Engineer: This site on SarZ, an HTH-type transcriptional regulator, mixes helices with short loops, and small nonpolar side chains with charged groups and exposed backbone. How does a nanobody cover the nonpolar parts while satisfying the polar ones?

The target sequence: MGELFSRRIAPYGVTLPMYRVMAVLMEFPGKSLGELCSMTTVELSTLSRLIGTMENKGLVSRRRQENNARTVEIYLTDEGQTMLAELMPIAKHYEDVATGGMSAAQIKALKKTLSEIFVRLDAIEEEMSEPQQD

The starting nanobody: QVQLQESGGGLVQAGGSLRLSCAASGTIFRIQYSGWYRQAPGKERELVAGINGVGSTSYADSVKGRFTISRDNAKNTVYLQMNSLKPEDTAVYYCAVDVSTGENYYELDEYWGQGTQVTVSS

Analyst: The structures and outcomes that bear on that all come from computation, with nothing measured by experiment. Residues are numbered sequentially along each chain, with no antibody scheme.

At the start, the binder's CDR2 lies against target Pro11 and Tyr12. Binder Tyr33 and Asp98 meet target Lys57, framework Tyr37 hydrogen-bonds to the backbone of target Asn56, and CDR3 reaches along the target's N-terminal helix and the loop after it.

Engineer: What does E107I do, in CDR3?

Analyst: Predicted affinity is about the same. Glu107 only grazes target Thr15, and so does isoleucine. The position seems too peripheral for trading charge for hydrocarbon to matter, and the starting sequence remains the working design.

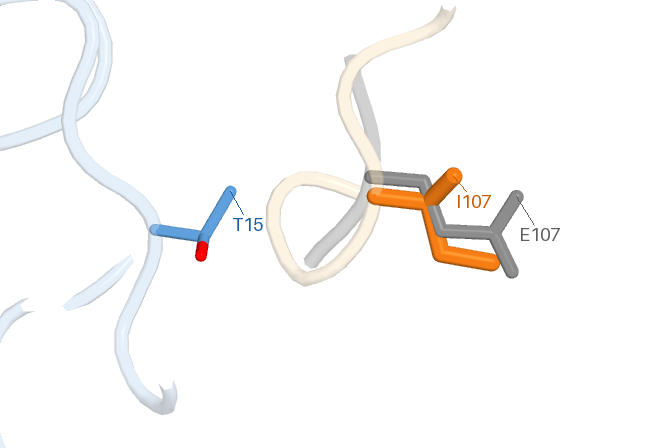
E107I beside target Thr15, with the old side chain in gray, the new one in orange and target residues in blue. Only one of the repeated predictions is pictured each time, with dashes for its possible hydrogen bonds; only those that persist from model to model count as bonds in the text.

Engineer: And Q32N, in CDR1?

Analyst: It ranks better and becomes the working design. Gln32 rests against target Ala10, while asparagine touches Pro11 as well. The same amide on a shorter chain may fit the end of this helix more closely.

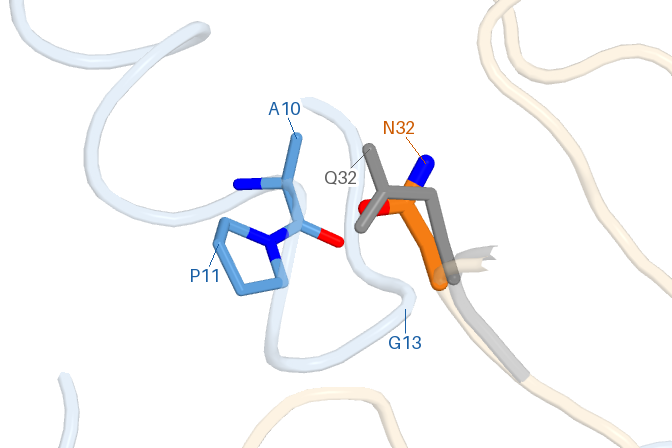
Q32N with target Ala10, Pro11 and Gly13.

Engineer: How does N52D/Y105H fare?

Analyst: The modelled interaction gets far weaker, and the pair is dropped. In CDR2, Asn52 lies against target Tyr12, while Tyr105 in CDR3 covers target Ser6, Arg7 and Ala10. The mutant has no reliable placement, so its contacts are unknown. A charge against the Tyr12 ring could be costly, but neither mutation is tested alone.

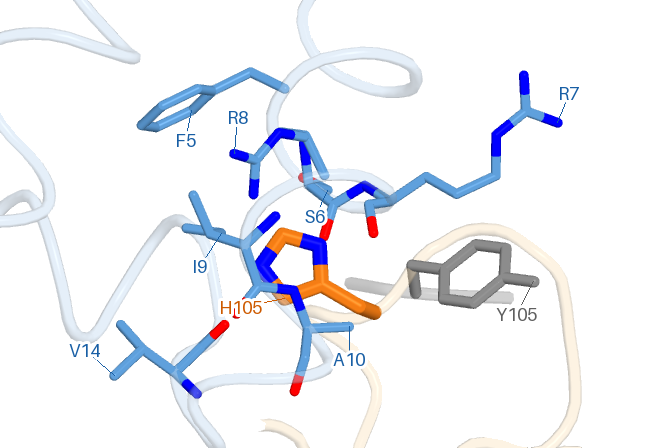
Y105H, overlaid on the earlier design's pose, near target Ser6, Arg7 and Ala10.

Engineer: What about Y106L, in CDR3?

Analyst: The ranking hardly moves, so tyrosine stays. Its ring sits against target Leu16, whereas leucine just brushes Thr15 and Pro17. Meanwhile, binder Leu47 takes up packing against target Lys57 and binder Asp98 gives it up. The ring at 106 appears dispensable here.

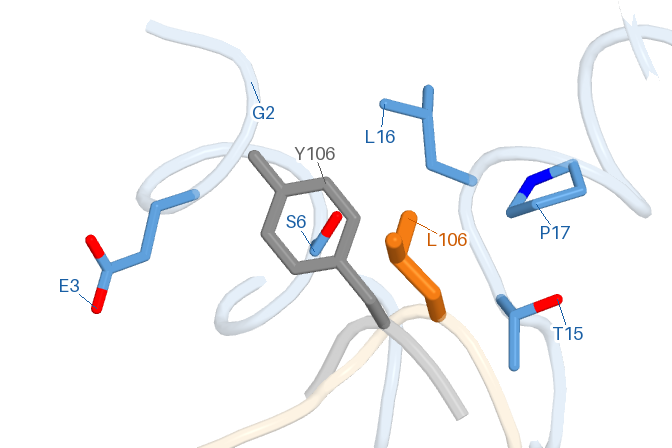
Y106L among target Thr15, Leu16 and Pro17.

Engineer: What happens with Y33Q, in CDR1?

Analyst: Predicted affinity is far lower, and the mutation is discarded. Tyr33 leans on target Lys57, and with glutamine the model cannot settle on a binding arrangement. An aromatic face suits lysine's long hydrocarbon stem, and a flexible amide probably cannot replace it.

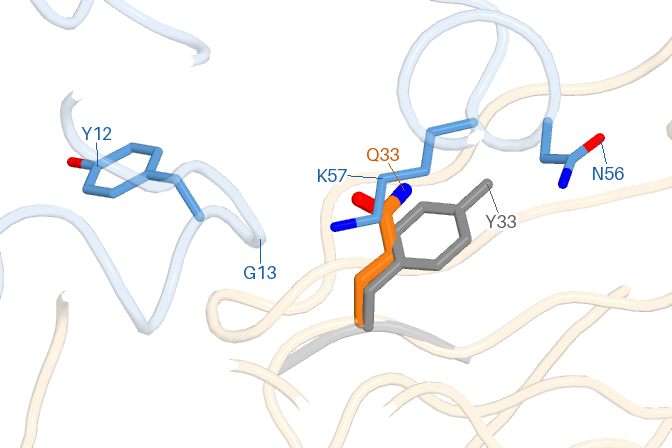
Y33Q, overlaid on the earlier design's pose, near target Asn56 and Lys57.

Engineer: And Y33H?

Analyst: That ranks far worse too, so Tyr33 is retained. Again no trustworthy complex emerges. Histidine is aromatic but smaller and more polar, which suggests that the contact with target Lys57 depends on tyrosine's size or reach as well as on having a ring.

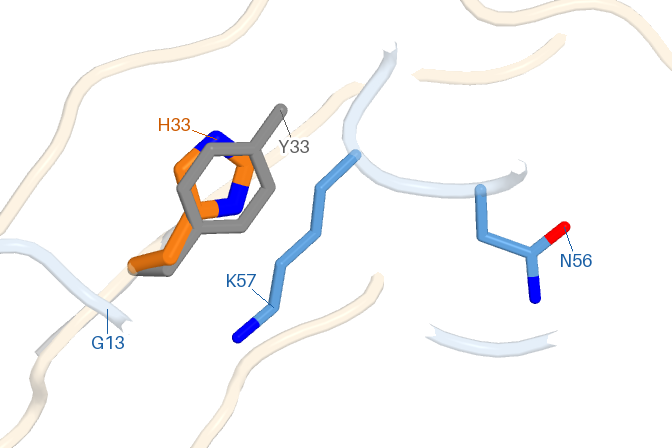
Y33H, overlaid on the earlier design's pose, with target Gly13, Asn56 and Lys57.

Engineer: What comes of Y105A/L108R, both in CDR3?

Analyst: The modelled interaction gets stronger, and both mutations enter the working design. Alanine gives up Tyr105's contacts with target Arg7 and Ala10, keeps Ser6, and hydrogen-bonds through its backbone to Glu3. Leu108 lies on target Gly13 and Thr15, whereas arginine reaches Ala10 and bonds to the backbone of Val14. Binder Tyr33 also gains a hydrogen bond to the backbone of target Lys57.

Arginine's stem can pack while its tip donates to a carbonyl, which may outweigh its closeness to the positive Lys57. Removing the tyrosine might make room for it, but the two effects cannot be separated.

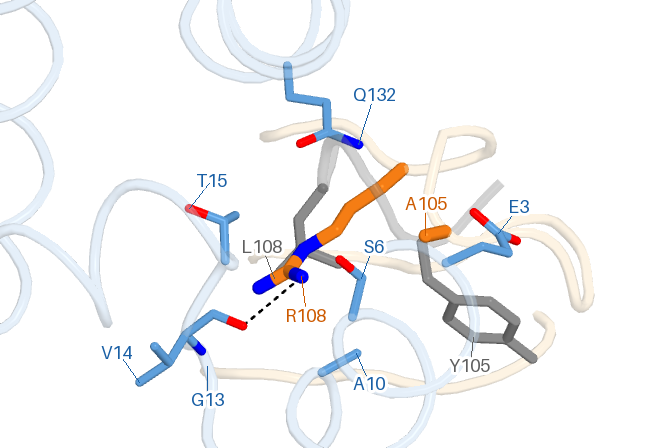
Y105A/L108R, with the old binder overlaid on the new pose, near target Glu3, Ser6, Ala10 and Val14.

Engineer: How about G53K/D109E?

Analyst: This mutant ranks far worse, and neither mutation is kept. Gly53 in CDR2 makes a backbone-to-backbone hydrogen bond with target Pro11, while Asp109 in CDR3 has no lasting target contact. The mutant cannot be positioned with any certainty. Crowding by lysine at that close approach is plausible, though D109E could contribute.

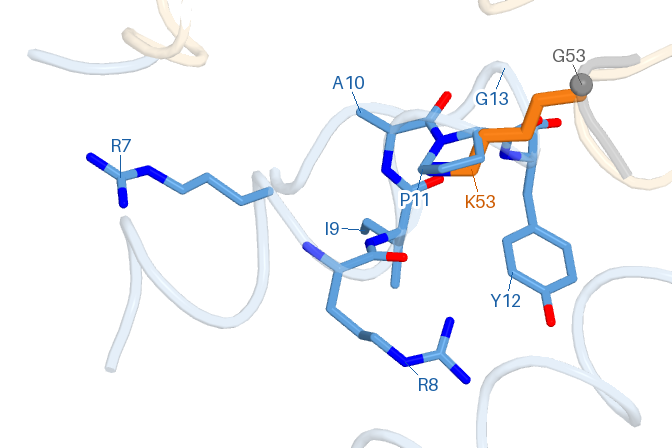
G53K, overlaid on the earlier design's pose, near target Ala10, Pro11 and Tyr12.

Engineer: And Y33W/D98S?

Analyst: Predicted affinity is lower, so the working design stands. Tryptophan still lies against target Lys57 but lacks tyrosine's hydrogen bond to its backbone. Serine at 98, in CDR3, barely reaches that lysine and loses aspartate's salt bridge.

Binder Glu107 picks up a salt bridge to Lys57, and binder Tyr106 meets target Ser6. However, binder Ala105 loses target Glu3 and Ser6, and binder Arg108 leaves Ala10. The new contacts apparently fail to compensate, and either mutation could be responsible.

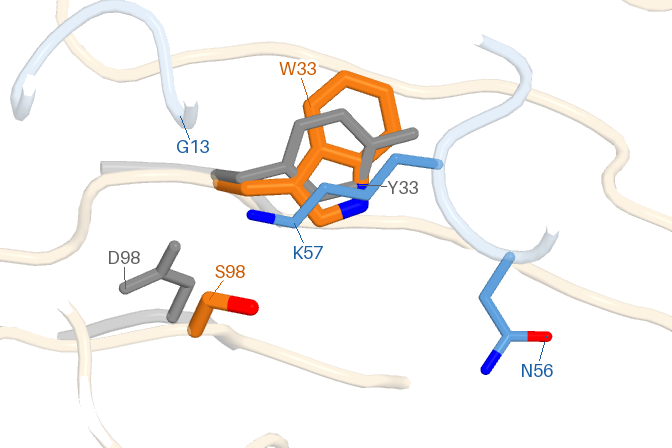
Y33W/D98S around target Gly13, Asn56 and Lys57.

Engineer: What is the result for S58N/E110D?

Analyst: It ranks better, and the working design takes on both. In CDR2, asparagine rests against target Glu79 just as serine does. In CDR3, Glu110 has no persistent contact, and aspartate only skims target Thr53. Such small contact differences do not explain the gain or show which mutation supplies it.

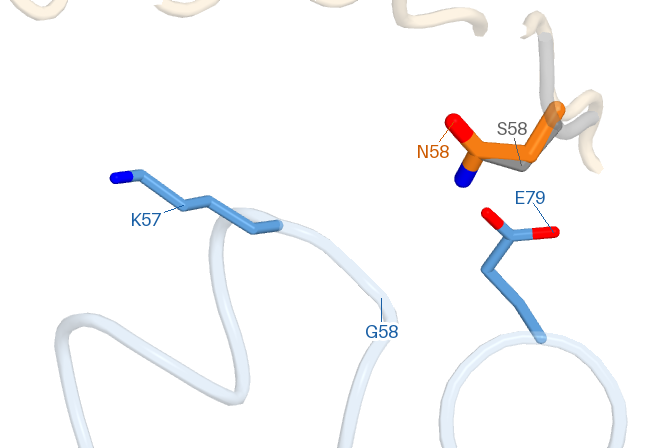
S58N with target Lys57, Gly58 and Glu79.

Engineer: What does R30Y do, in CDR1?

Analyst: The modelled interaction gets weaker, so arginine stays. Both side chains lie against target Pro11, leaving no obvious cause in the contacts. Aromatic rings often stack well on proline, but that brings no advantage here.

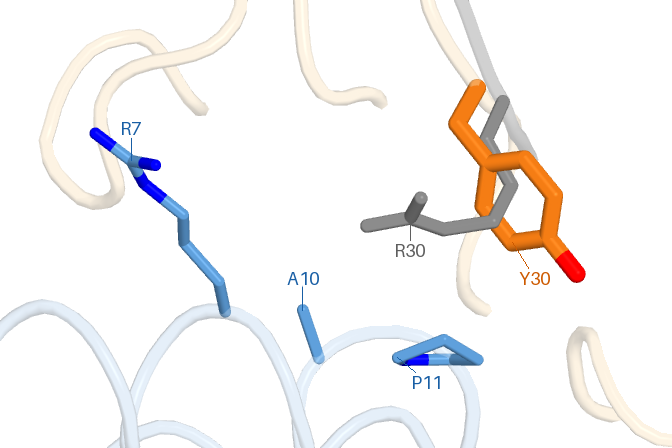
R30Y near target Arg7, Ala10 and Pro11.

Engineer: And Y106Q/D110S, in CDR3?

Analyst: The pair ranks worse and is set aside. In this background neither tyrosine nor glutamine at 106 holds a target contact, and serine loses Asp110's light touch on target Thr53. Binder Arg108 also trades its bond to the backbone of target Val14 for packing on Thr15. These residues may therefore act indirectly, by shaping the loop that presents the arginine.

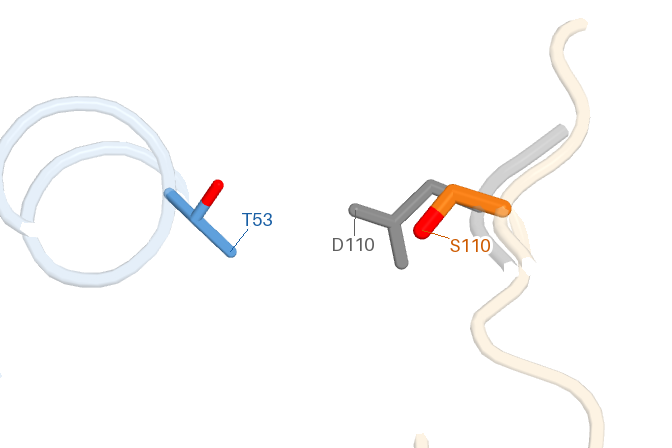
D110S beside target Thr53.

Engineer: How does Y33R/A105S come out?

Analyst: Predicted affinity falls far below that of the working design, which stays as it is. Tyr33 packs and hydrogen-bonds at target Lys57, and Ala105 meets target Glu3 and Ser6, but the mutant yields no dependable complex to compare. Arginine would put like charge beside the lysine and remove the ring. Given the single mutations at 33, it is the likelier cause, although A105S is not tested separately.

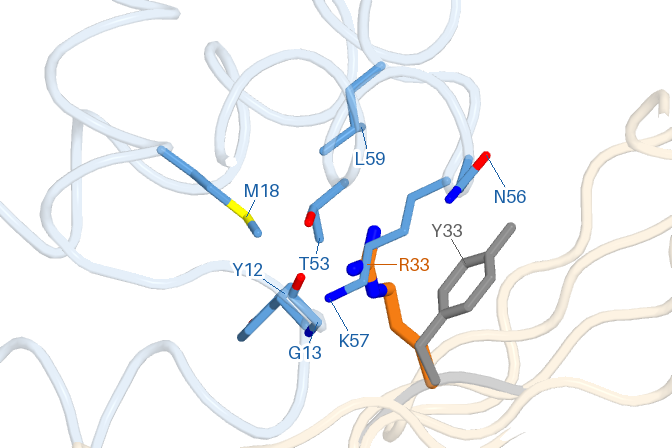
Y33R, overlaid on the earlier design's pose, near target Thr53, Asn56 and Lys57.

Engineer: What about R30I/R108Y?

Analyst: It ranks far worse and is not carried forward. Isoleucine loses Arg30's contact with target Pro11. Tyrosine at 108 spreads over target Gly13, Val14 and Thr15, without arginine's Ala10 contact or its bond to the Val14 backbone. Binder Tyr106 gains target Pro17, but binder Ala105 loses its bond to Glu3. Added packing seems a poor exchange for those hydrogen bonds, though the loss at 30 may matter too.

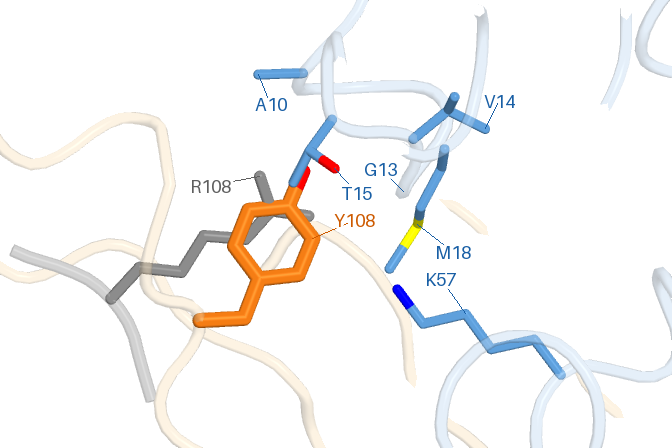
R108Y, with the old binder overlaid on the new pose, near target Gly13, Val14 and Thr15.

Engineer: And G53R/R108G?

Analyst: The modelled interaction gets much weaker, so both are rejected. Arginine at 53 keeps glycine's backbone bond to target Pro11 and adds packing there, while binder Arg30 loses that proline. A long side chain can thus fit at 53, which makes simple crowding a doubtful explanation for the lysine mutant. Glycine at 108 gives up all of arginine's contacts, and binder Ala105 again loses its bond to target Glu3. A loosened CDR3 could explain the decline, but G53R may share in it.

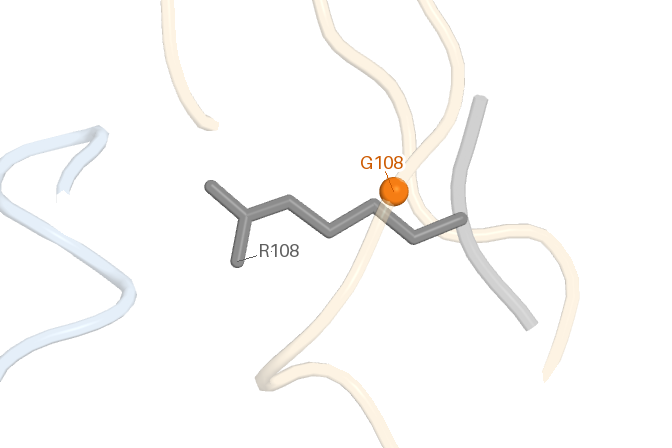
R108G, with the old binder overlaid on the new pose and no target residue close enough to be drawn.

Engineer: Which design is best overall?

Analyst: The one carrying Q32N/S58N/Y105A/L108R/E110D. It ranks far better than the start, and its interface is predicted with confidence.

Its sequence: QVQLQESGGGLVQAGGSLRLSCAASGTIFRINYSGWYRQAPGKERELVAGINGVGSTNYADSVKGRFTISRDNAKNTVYLQMNSLKPEDTAVYYCAVDVSTGENAYERDDYWGQGTQVTVSS

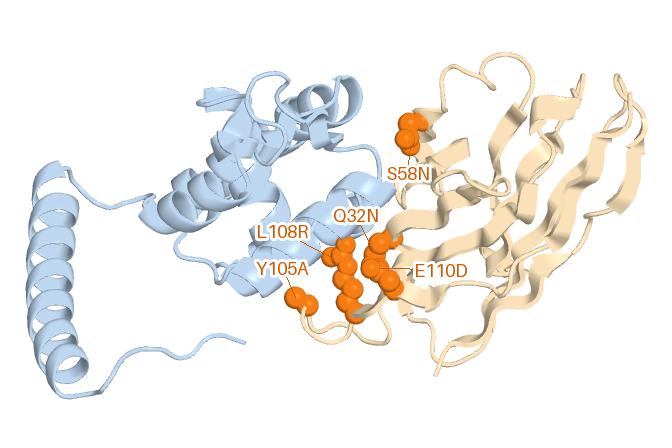
The final complex, with the target in pale blue, the binder in pale orange and side chains that differ from the start as orange spheres.

Engineer: So what does this target want from a binder?

Analyst: The predictions favor close packing combined with hydrogen bonds to the target's backbone. At target Lys57, they favor tyrosine at binder position 33, with Asp98 supplying the opposite charge and Tyr37 bonding to neighboring Asn56. Around target Ala10, Pro11 and Tyr12, they favor a long Arg30 and a short amide at 32, alongside Asn52, Gly53 and Val54, which bond to the target's backbone.

In CDR3, the favored combination is a small Ala105 near target Glu3 and Ser6, with Arg108 reaching the Val14 backbone. Asn58 and Asp110 are supported only as a pair.

The predictions argue most clearly against glutamine or histidine at 33, and also against tyrosine at 30. Paired mutations add less certain warnings against charge at 52 or 53, and against changes that cost Arg108 its hydrogen bond.